Q: The target is the LacA subunit of galactose-6-phosphate isomerase from Bacillales.

Target sequence: MKIAIGSDVNGLTLKNHLKSHLENMDYDVLNVTSNEEYDLFDAATNVSKAITDEEADRGIVIDAYGVGSSIVANKYEGIICANVADEHSAKMTVAHNNSSIITLGSEIIGEILAAKICEAFVKADYDGGRHQIRVDMVNKMC

Starting minibinder: RIRELYGITPDEDRIGLRLLELDQAGDTAEFDRVYRAALARIGSPRRVYIIVSAMMLAAGERYQ

Structure prediction before any mutation:
């Protein structure tokens, strides 16, 4: 599984921590934002495009609160993205909604919780079944 | 009755009950096959969603 990760300037430290954490778990992690000053719009765009171009399987975007990044990512056709702040939501957004991207707020959660959230996200599998009907409805919106 | 409210046809009723049965059994591979065939005939995932939701509500189940 290859994971795209991006952030704005507010998420830089957490992004670098999470990239190292996931690499220590043997995930292939692609940084789609440099240490340059990207905004949350660019970060969410770059991660979303990495998914739609099939350069990554899942994505993680970090900004101050995570909310703006999720709004931007959800405008891209084929992207289902959730802003999450707990492990259960991170697991369930994959299991029930087939989300390919989560967003995190560096001002909302600390490094320890963020790492556990990302573990839950990357380890989760989509359940399929009845959930596919709603996923198809969502994907027809844009 | 929920079936009457949504105008669920006898064919849609059979499809919905089959999908509910497969969901309850946890047979996601067969669920997907039956769902895709139903979608091709019905033409709307929203219509299939309404049908399955109606069957689950009648059975006291939750879609979640």
């Amino acid at each position: 599984m290859k994971i795209a990760i991006g952030s704005d300037v507010n998420g830089l430290t957490l992004k670098n921590h999470l990239k190292s954490h996931l690499e220590n778990m043997d995930y292939d992690v692609l940084n789609v934002t440099s240490n340059e000053e990207y905004d949350l719009f660019d970060a969410a765009t770059n991660v979303s495009k990495a998914i739609t171009d099939e350069e990554a399987d899942r994505g993680i975007v970090i900004d101050a609160y995570g909310v703006g990044s999720s709004i931007v990512a959800n405008k891209y056709e084929g992207i289902i993205c959730a802003n999450v702040a707990d492990e259960h939501s991170a697991k369930m957004t994959v299991a029930h909604n087939n989300s390919s991207i989560i967003t995190l707020g560096s001002e909302i959660i600390g490094e320890i919780l963020a790492a556990k959230i990302c573990e839950a996200f990357v380890k989760a599998d989509y359940d399929g079944g009845r959930h596919q009907i709603r996923v198809d409805m969502v994907n027809k919106m844009c | 009755r929920i079936r009457e409210l949504y105008g669920i046809t006898p064919d849609e009723d059979r499809i919905g009950l089959r999908l509910l049965e497969l969901d309850q059994a946890g047979d996601t591979a067969e669920f997907d096959r039956v769902y895709r065939a139903a979608l091709a005939r019905i033409g709307s995932p929203r219509r299939v969603y309404i049908i399955v939701s109606a069957m689950m509500l009648a059975a006291g189940e939750r879609y979640q």

A: All structures and effects on binding here are computed estimates, untested by experiment.

Q: The first step is V52R/Y63E. In the binder, V52 on helix 4 packs against target I133, while loop residue Y63 rests on target R130 and hydrogen-bonds with it. Is predicted affinity enhanced over the starting design, the current parent?

A: No, greatly diminished. The model finds no reliable placement for the variant. Two hydrophobic contact residues become charged at once, so either swap could be responsible.

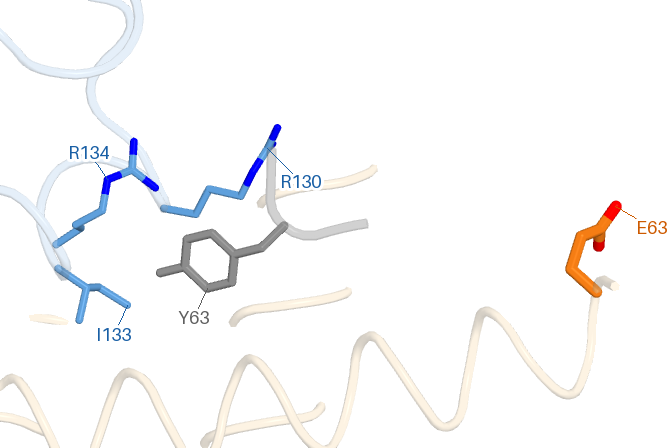
Y63E laid onto the parent's pose, with the old side chain gray, the new one orange, and target R130, I133 and R134 blue. Only one of the repeated predictions is pictured each time, with dashes for its possible hydrogen bonds; the text follows the consensus of the predictions, so the two can differ.

Q: In D32E/V52E, D32 on helix 3 only grazes target Q132, and V52 meets target I133. Harmful or helpful?

A: Harmful, by prediction. E32 gains a hydrogen bond to the backbone of target G129, but E52 hardly reaches I133, and binder M56 and Y63 each lose a contact with target R130. A carboxylate probably suits isoleucine's hydrocarbon surface poorly.

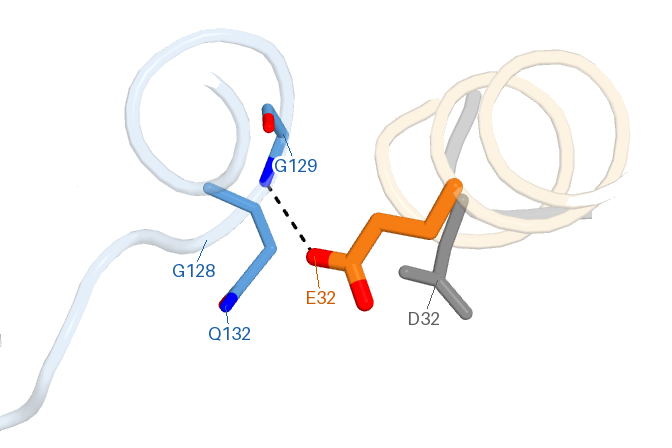
D32E with target G128, G129 and Q132.

Q: T28 on helix 3 lies against target G129, and terminal Q64 skims target H96, R130 and H131. Is binding impaired by T28A/Q64R?

A: Yes, impaired in the model. Both new residues make only glancing contacts. Binder P45 slips off target M137, and Y63's backbone bond to target R130 goes. Alanine may be too small to cover G129.

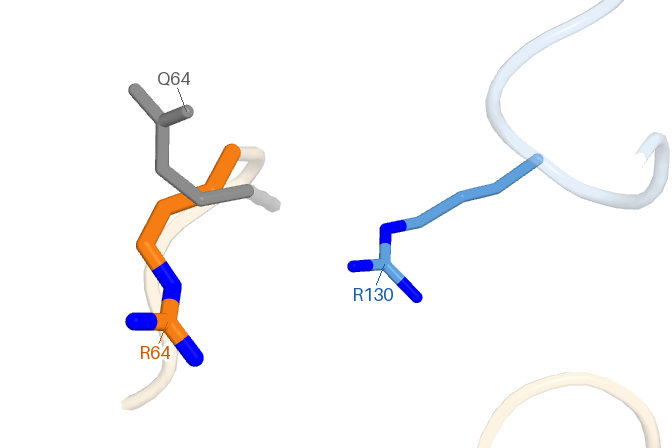
Q64R beside target R130.

Q: L39 on helix 3 brushes target D136, and Q64 is only loosely engaged. Where does L39D/Q64M stand relative to the parent?

A: About level in predicted binding, and the parent stays. D39 brushes target K140 and M64's backbone bonds to target H96, while binder P45 loses target M137. These peripheral positions seem to tolerate both swaps.

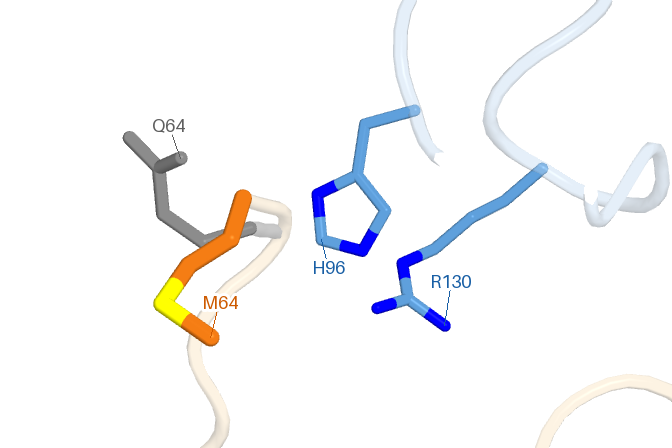
Q64M with target H96 and R130.

Q: Y35 on helix 3 packs against target Q132, I133 and D136, hydrogen-bonding to D136. Y63 holds target R130. Does Y35A/Y63L enhance affinity?

A: No, the predicted loss is large, and no dependable pose emerges. Neither replacement has tyrosine's ring or hydroxyl, so two likely anchors go together.

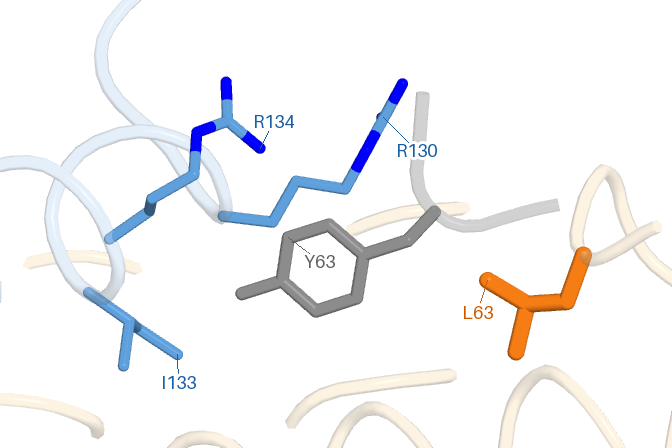
Y63L laid onto the parent's pose, near target R130, I133 and R134.

Q: In G26R/R46E, loop residue G26 has no regular target contact, and R46 on helix 4 leans on target M137. Does this hurt or help?

A: It helps, the model suggests, and becomes the parent. E46 keeps M137 and adds a salt bridge to target K140. Replacing a positive charge with a negative one near lysine plausibly explains the gain, although R26, still without steady contact, could contribute.

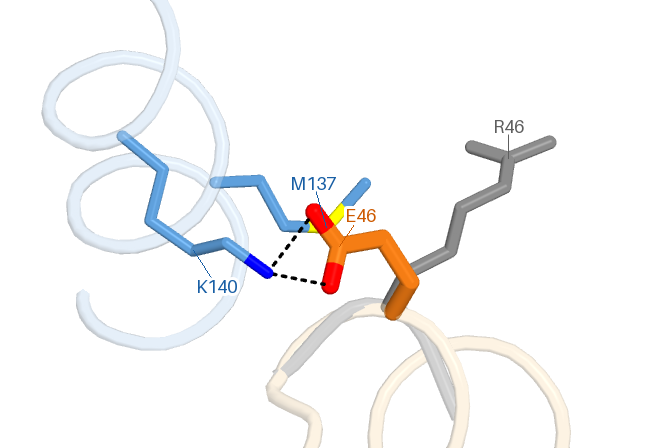
R46E with target M137 and K140.

Q: Loop residue I8 makes no lasting target contact, and P45 on helix 4 touches target D136, M137 and K140. Does I8L/P45V impair binding?

A: Not at all; predicted binding is enhanced, and both swaps carry forward. L8 remains uninvolved, V45 packs only on M137, and binder E46 loses its M137 contact. The contacts don't explain this gain.

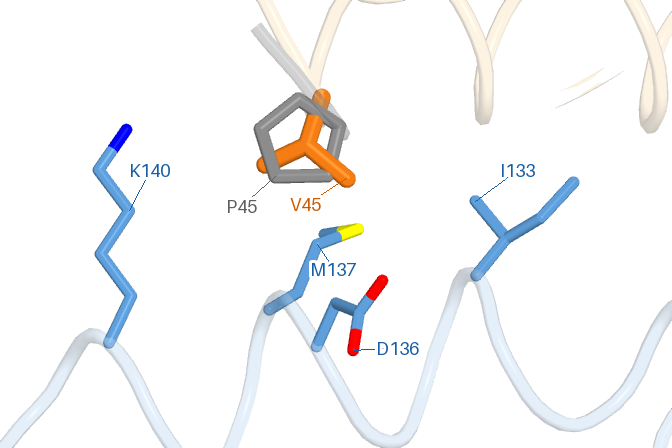
P45V with target I133, D136, M137 and K140.

Q: Y35 spans target Q132, I133 and D136, and its neighbor R36 forms a salt bridge with D136. Where does Y35L/R36Q stand?

A: Far behind the parent in the predictions. L35 keeps Q132 and I133, but neither new residue engages D136. Binder T28 also loses target G129, and binder F31 loses I133. Abandoning both polar links to the aspartate probably loosens helix 3.

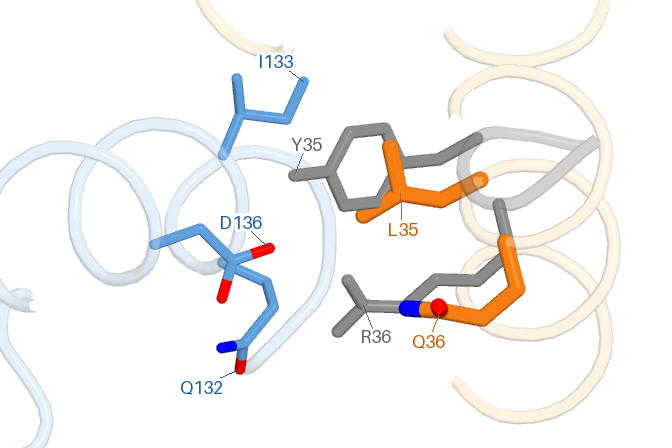
Y35L/R36Q with target Q132, I133 and D136.

Q: E46 pairs with target K140, and Y63 with target R130. Does E46K/Y63E show enhanced affinity?

A: No, computed affinity falls sharply. K46 packs on target M137 but forfeits the salt bridge. E63 trades R130 for a salt bridge with target R134. Binder D23 gains a bond to R130's backbone, while T28 and Y35 each shed a contact. The new bonds apparently cannot replace those lost.

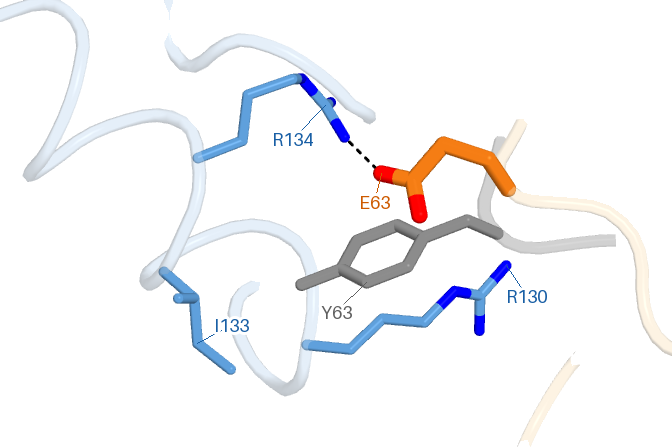
Y63E with target R130, I133 and R134.

Q: Is R36Q/Y63W harmful or helpful, given that R36 bridges to target D136 and Y63 holds target R130?

A: Harmful, going by the model. Q36 scarcely touches D136. W63 spreads over target R130, I133 and R134 and keeps its own backbone bond, but loses the bond to R130's backbone. Broader packing seems not to repay the two missing polar links.

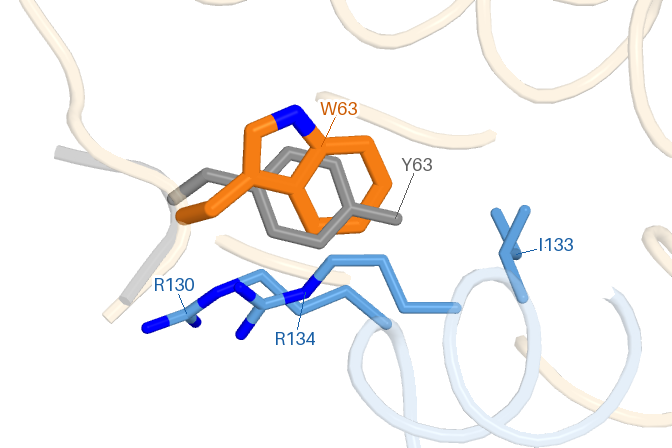
Y63W with target R130, I133 and R134.

Q: Y49 on helix 4 covers target I133 and M137 and hydrogen-bonds to target R134, while loop residue R62 grazes target R130. Is binding impaired by Y49M/R62H?

A: Yes, it is predicted to weaken. M49 keeps both packing partners but loses the hydrogen bond, and H62 has no steady contact. Tyrosine's ring and hydroxyl may offer more than a flexible hydrophobic chain.

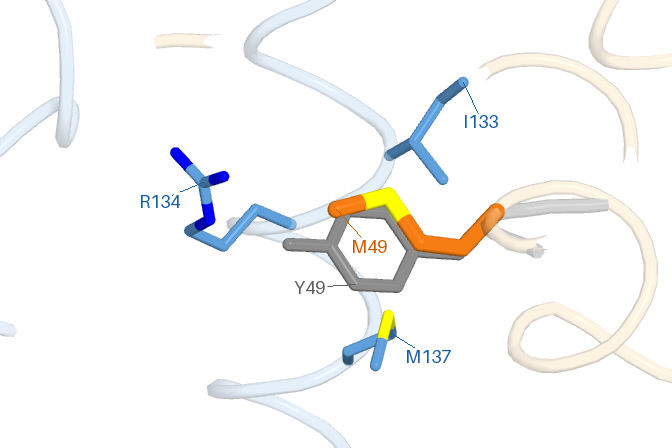
Y49M with target I133, R134 and M137.

Q: Y49D/Y63Q replaces the tyrosine over target I133, R134 and M137 and the one on target R130. How does it compare with the parent?

A: It falls behind in modeled binding. D49 still touches all three partners and forms a salt bridge with R134, but Q63 lets go of the target. Again, a bridge to R134 apparently fails to compensate.

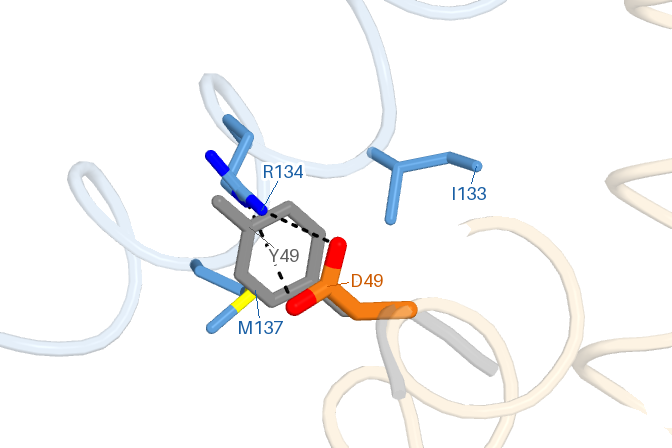
Y49D with target I133, R134 and M137.

Q: Neither E21 on helix 2 nor I50 on helix 4 consistently touches the target. Does E21A/I50T enhance affinity?

A: Yes, predicted affinity is enhanced, making this the parent. Neither new residue contacts the target steadily, so the interface offers no explanation. An effect on the binder's own fold is possible.

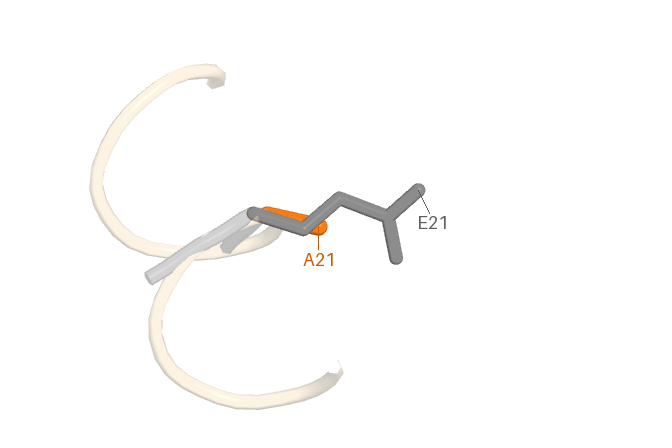
E21A, with no target residue near enough to draw.

Q: F31 on helix 3 nestles against target G129, R130 and I133, and V52 also meets I133. Is F31Y/V52S harmful or helpful?

A: Harmful, it is predicted. Y31 keeps all three partners, but S52 hardly reaches I133. Binder Y63 loses its backbone bond to R130, and Q64's backbone bond, present in this parent, switches from target H96 to R134. Small, polar serine is the likelier cause, probably leaving I133 less covered.

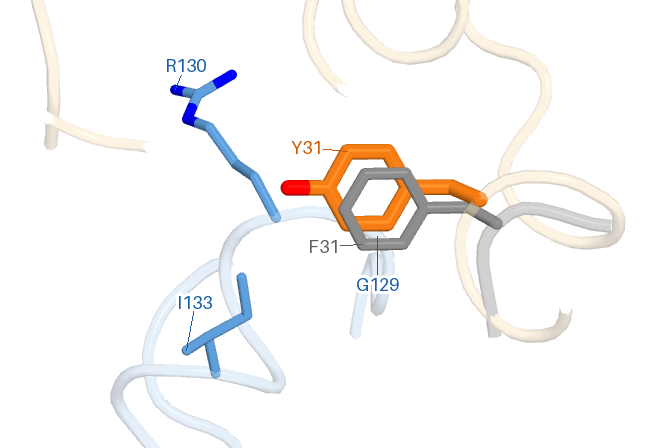
F31Y with target G129, R130 and I133.

Q: D23 on helix 2 forms a salt bridge with target R130, and Y35 packs on target Q132, I133 and D136, bonding to the last. Does D23S/Y35S impair binding?

A: Yes, severely in the predictions, which yield no trustworthy complex. Serine lacks both aspartate's charge and tyrosine's bulk, so the hold on R130 and D136 probably fails together.

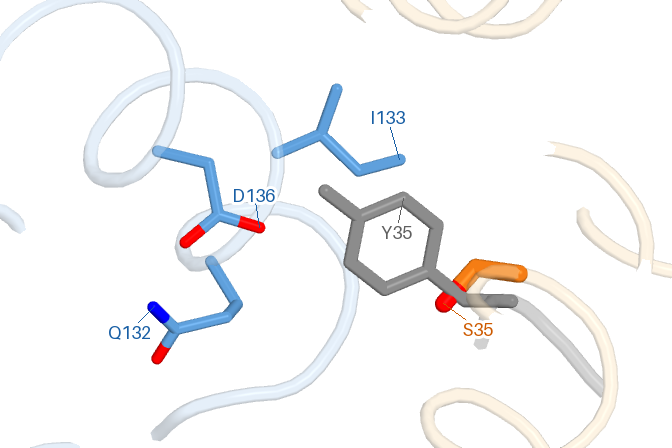
Y35S with target Q132, I133 and D136.

Q: D32 skims target Q132, and E46 bridges to target K140. Where does D32E/E46Y stand?

A: Far behind, as modeled. E32 still only skims Q132, Y46 packs on target M137 without the salt bridge, and binder Q64 gains a backbone bond to target R134. With the earlier arginine and lysine results, this suggests position 46 benefits from negative charge.

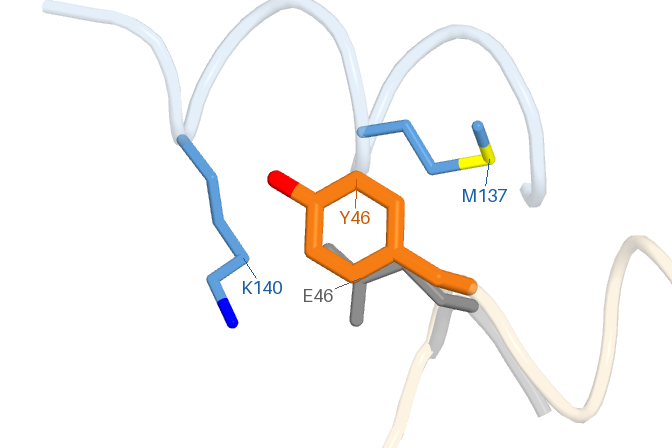
E46Y with target M137 and K140.

Q: V52 sits against target I133, and Q64's backbone bonds to target H96. Is affinity enhanced in V52Y/Q64F?

A: No, it is expected to drop steeply. Y52 reaches target R130 as well as I133, F64 trades H96 for packing on target R134, and binder E46 adds packing on target K140. However, binder M56 loses R130, as does Y63's backbone bond. The bulky rings may crowd out these contacts.

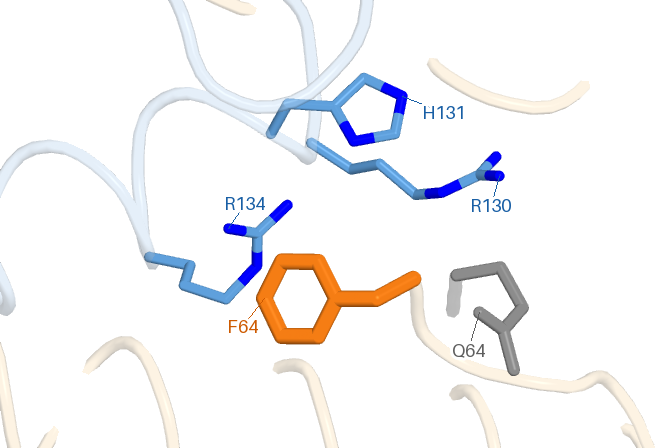
Q64F with target R130, H131 and R134.

Q: T28 rests on target G129, while V48 on helix 4 now just brushes target I133. Does T28Y/V48A hurt or help?

A: It hurts badly, by prediction. Y28 covers target D127 and G129, A48 still brushes I133, and binder D23 gains a bond to target R130's backbone. The contacts don't account for the loss; the smaller A48 might weaken the binder's own packing.

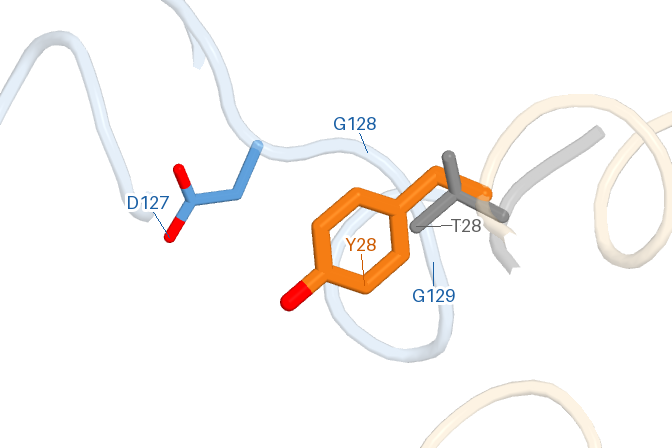
T28Y with target D127, G128 and G129.

Q: T28 touches target G129, and V45 now packs on target M137 and K140. Is binding impaired by T28G/V45P?

A: Yes, predicted binding is impaired. G28 loses the target, although P45 adds target D136 and binder E46 and V48 regain packing on M137 and I133. Glycine may cost both contact and helix stability. Valine also beat proline earlier, though neither comparison isolates it.

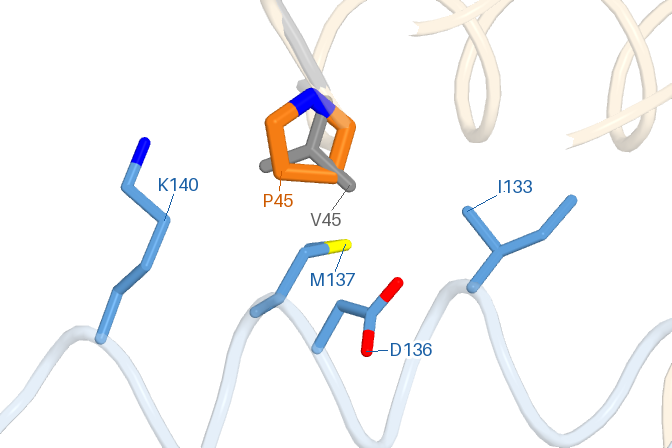
V45P with target I133, D136, M137 and K140.

Q: Which design is best overall?

A: The one combining G26R/R46E, I8L/P45V and E21A/I50T. Its predicted binding is far better than the start's, with a confidently modeled interface.

Final sequence: RIRELYGLTPDEDRIGLRLLALDQARDTAEFDRVYRAALARIGSVERVYTIVSAMMLAAGERYQ

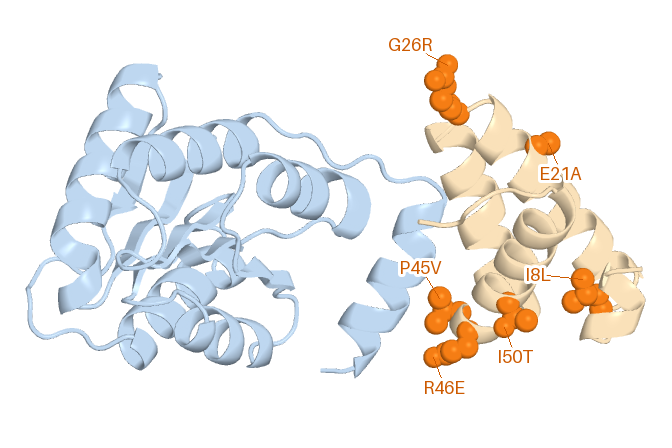
The final complex, with the target pale blue, the binder pale orange, and side chains that differ from the start as orange spheres.

Q: What does this target want from a binder?

A: The predictions favor hydrophobic cover for target I133 from binder F31, Y35, Y49 and a compact V52, with V45 and Y49 over target M137 and T28 against target G129. Around that patch they favor complementary charges: binder D23 for target R130, R36 for target D136, and E46 for target K140. Tyrosines at binder positions 35 and 63 supply both packing and hydrogen bonds, to D136 and R130 respectively, and M56 adds packing on R130.

Because the swaps come in pairs, individual roles remain inferences. Still, the predictions argue against replacing those tyrosines, putting charged, small polar or bulky residues at 52, removing the acid at 46, or trading the hold on target R130 for extra contacts with R134.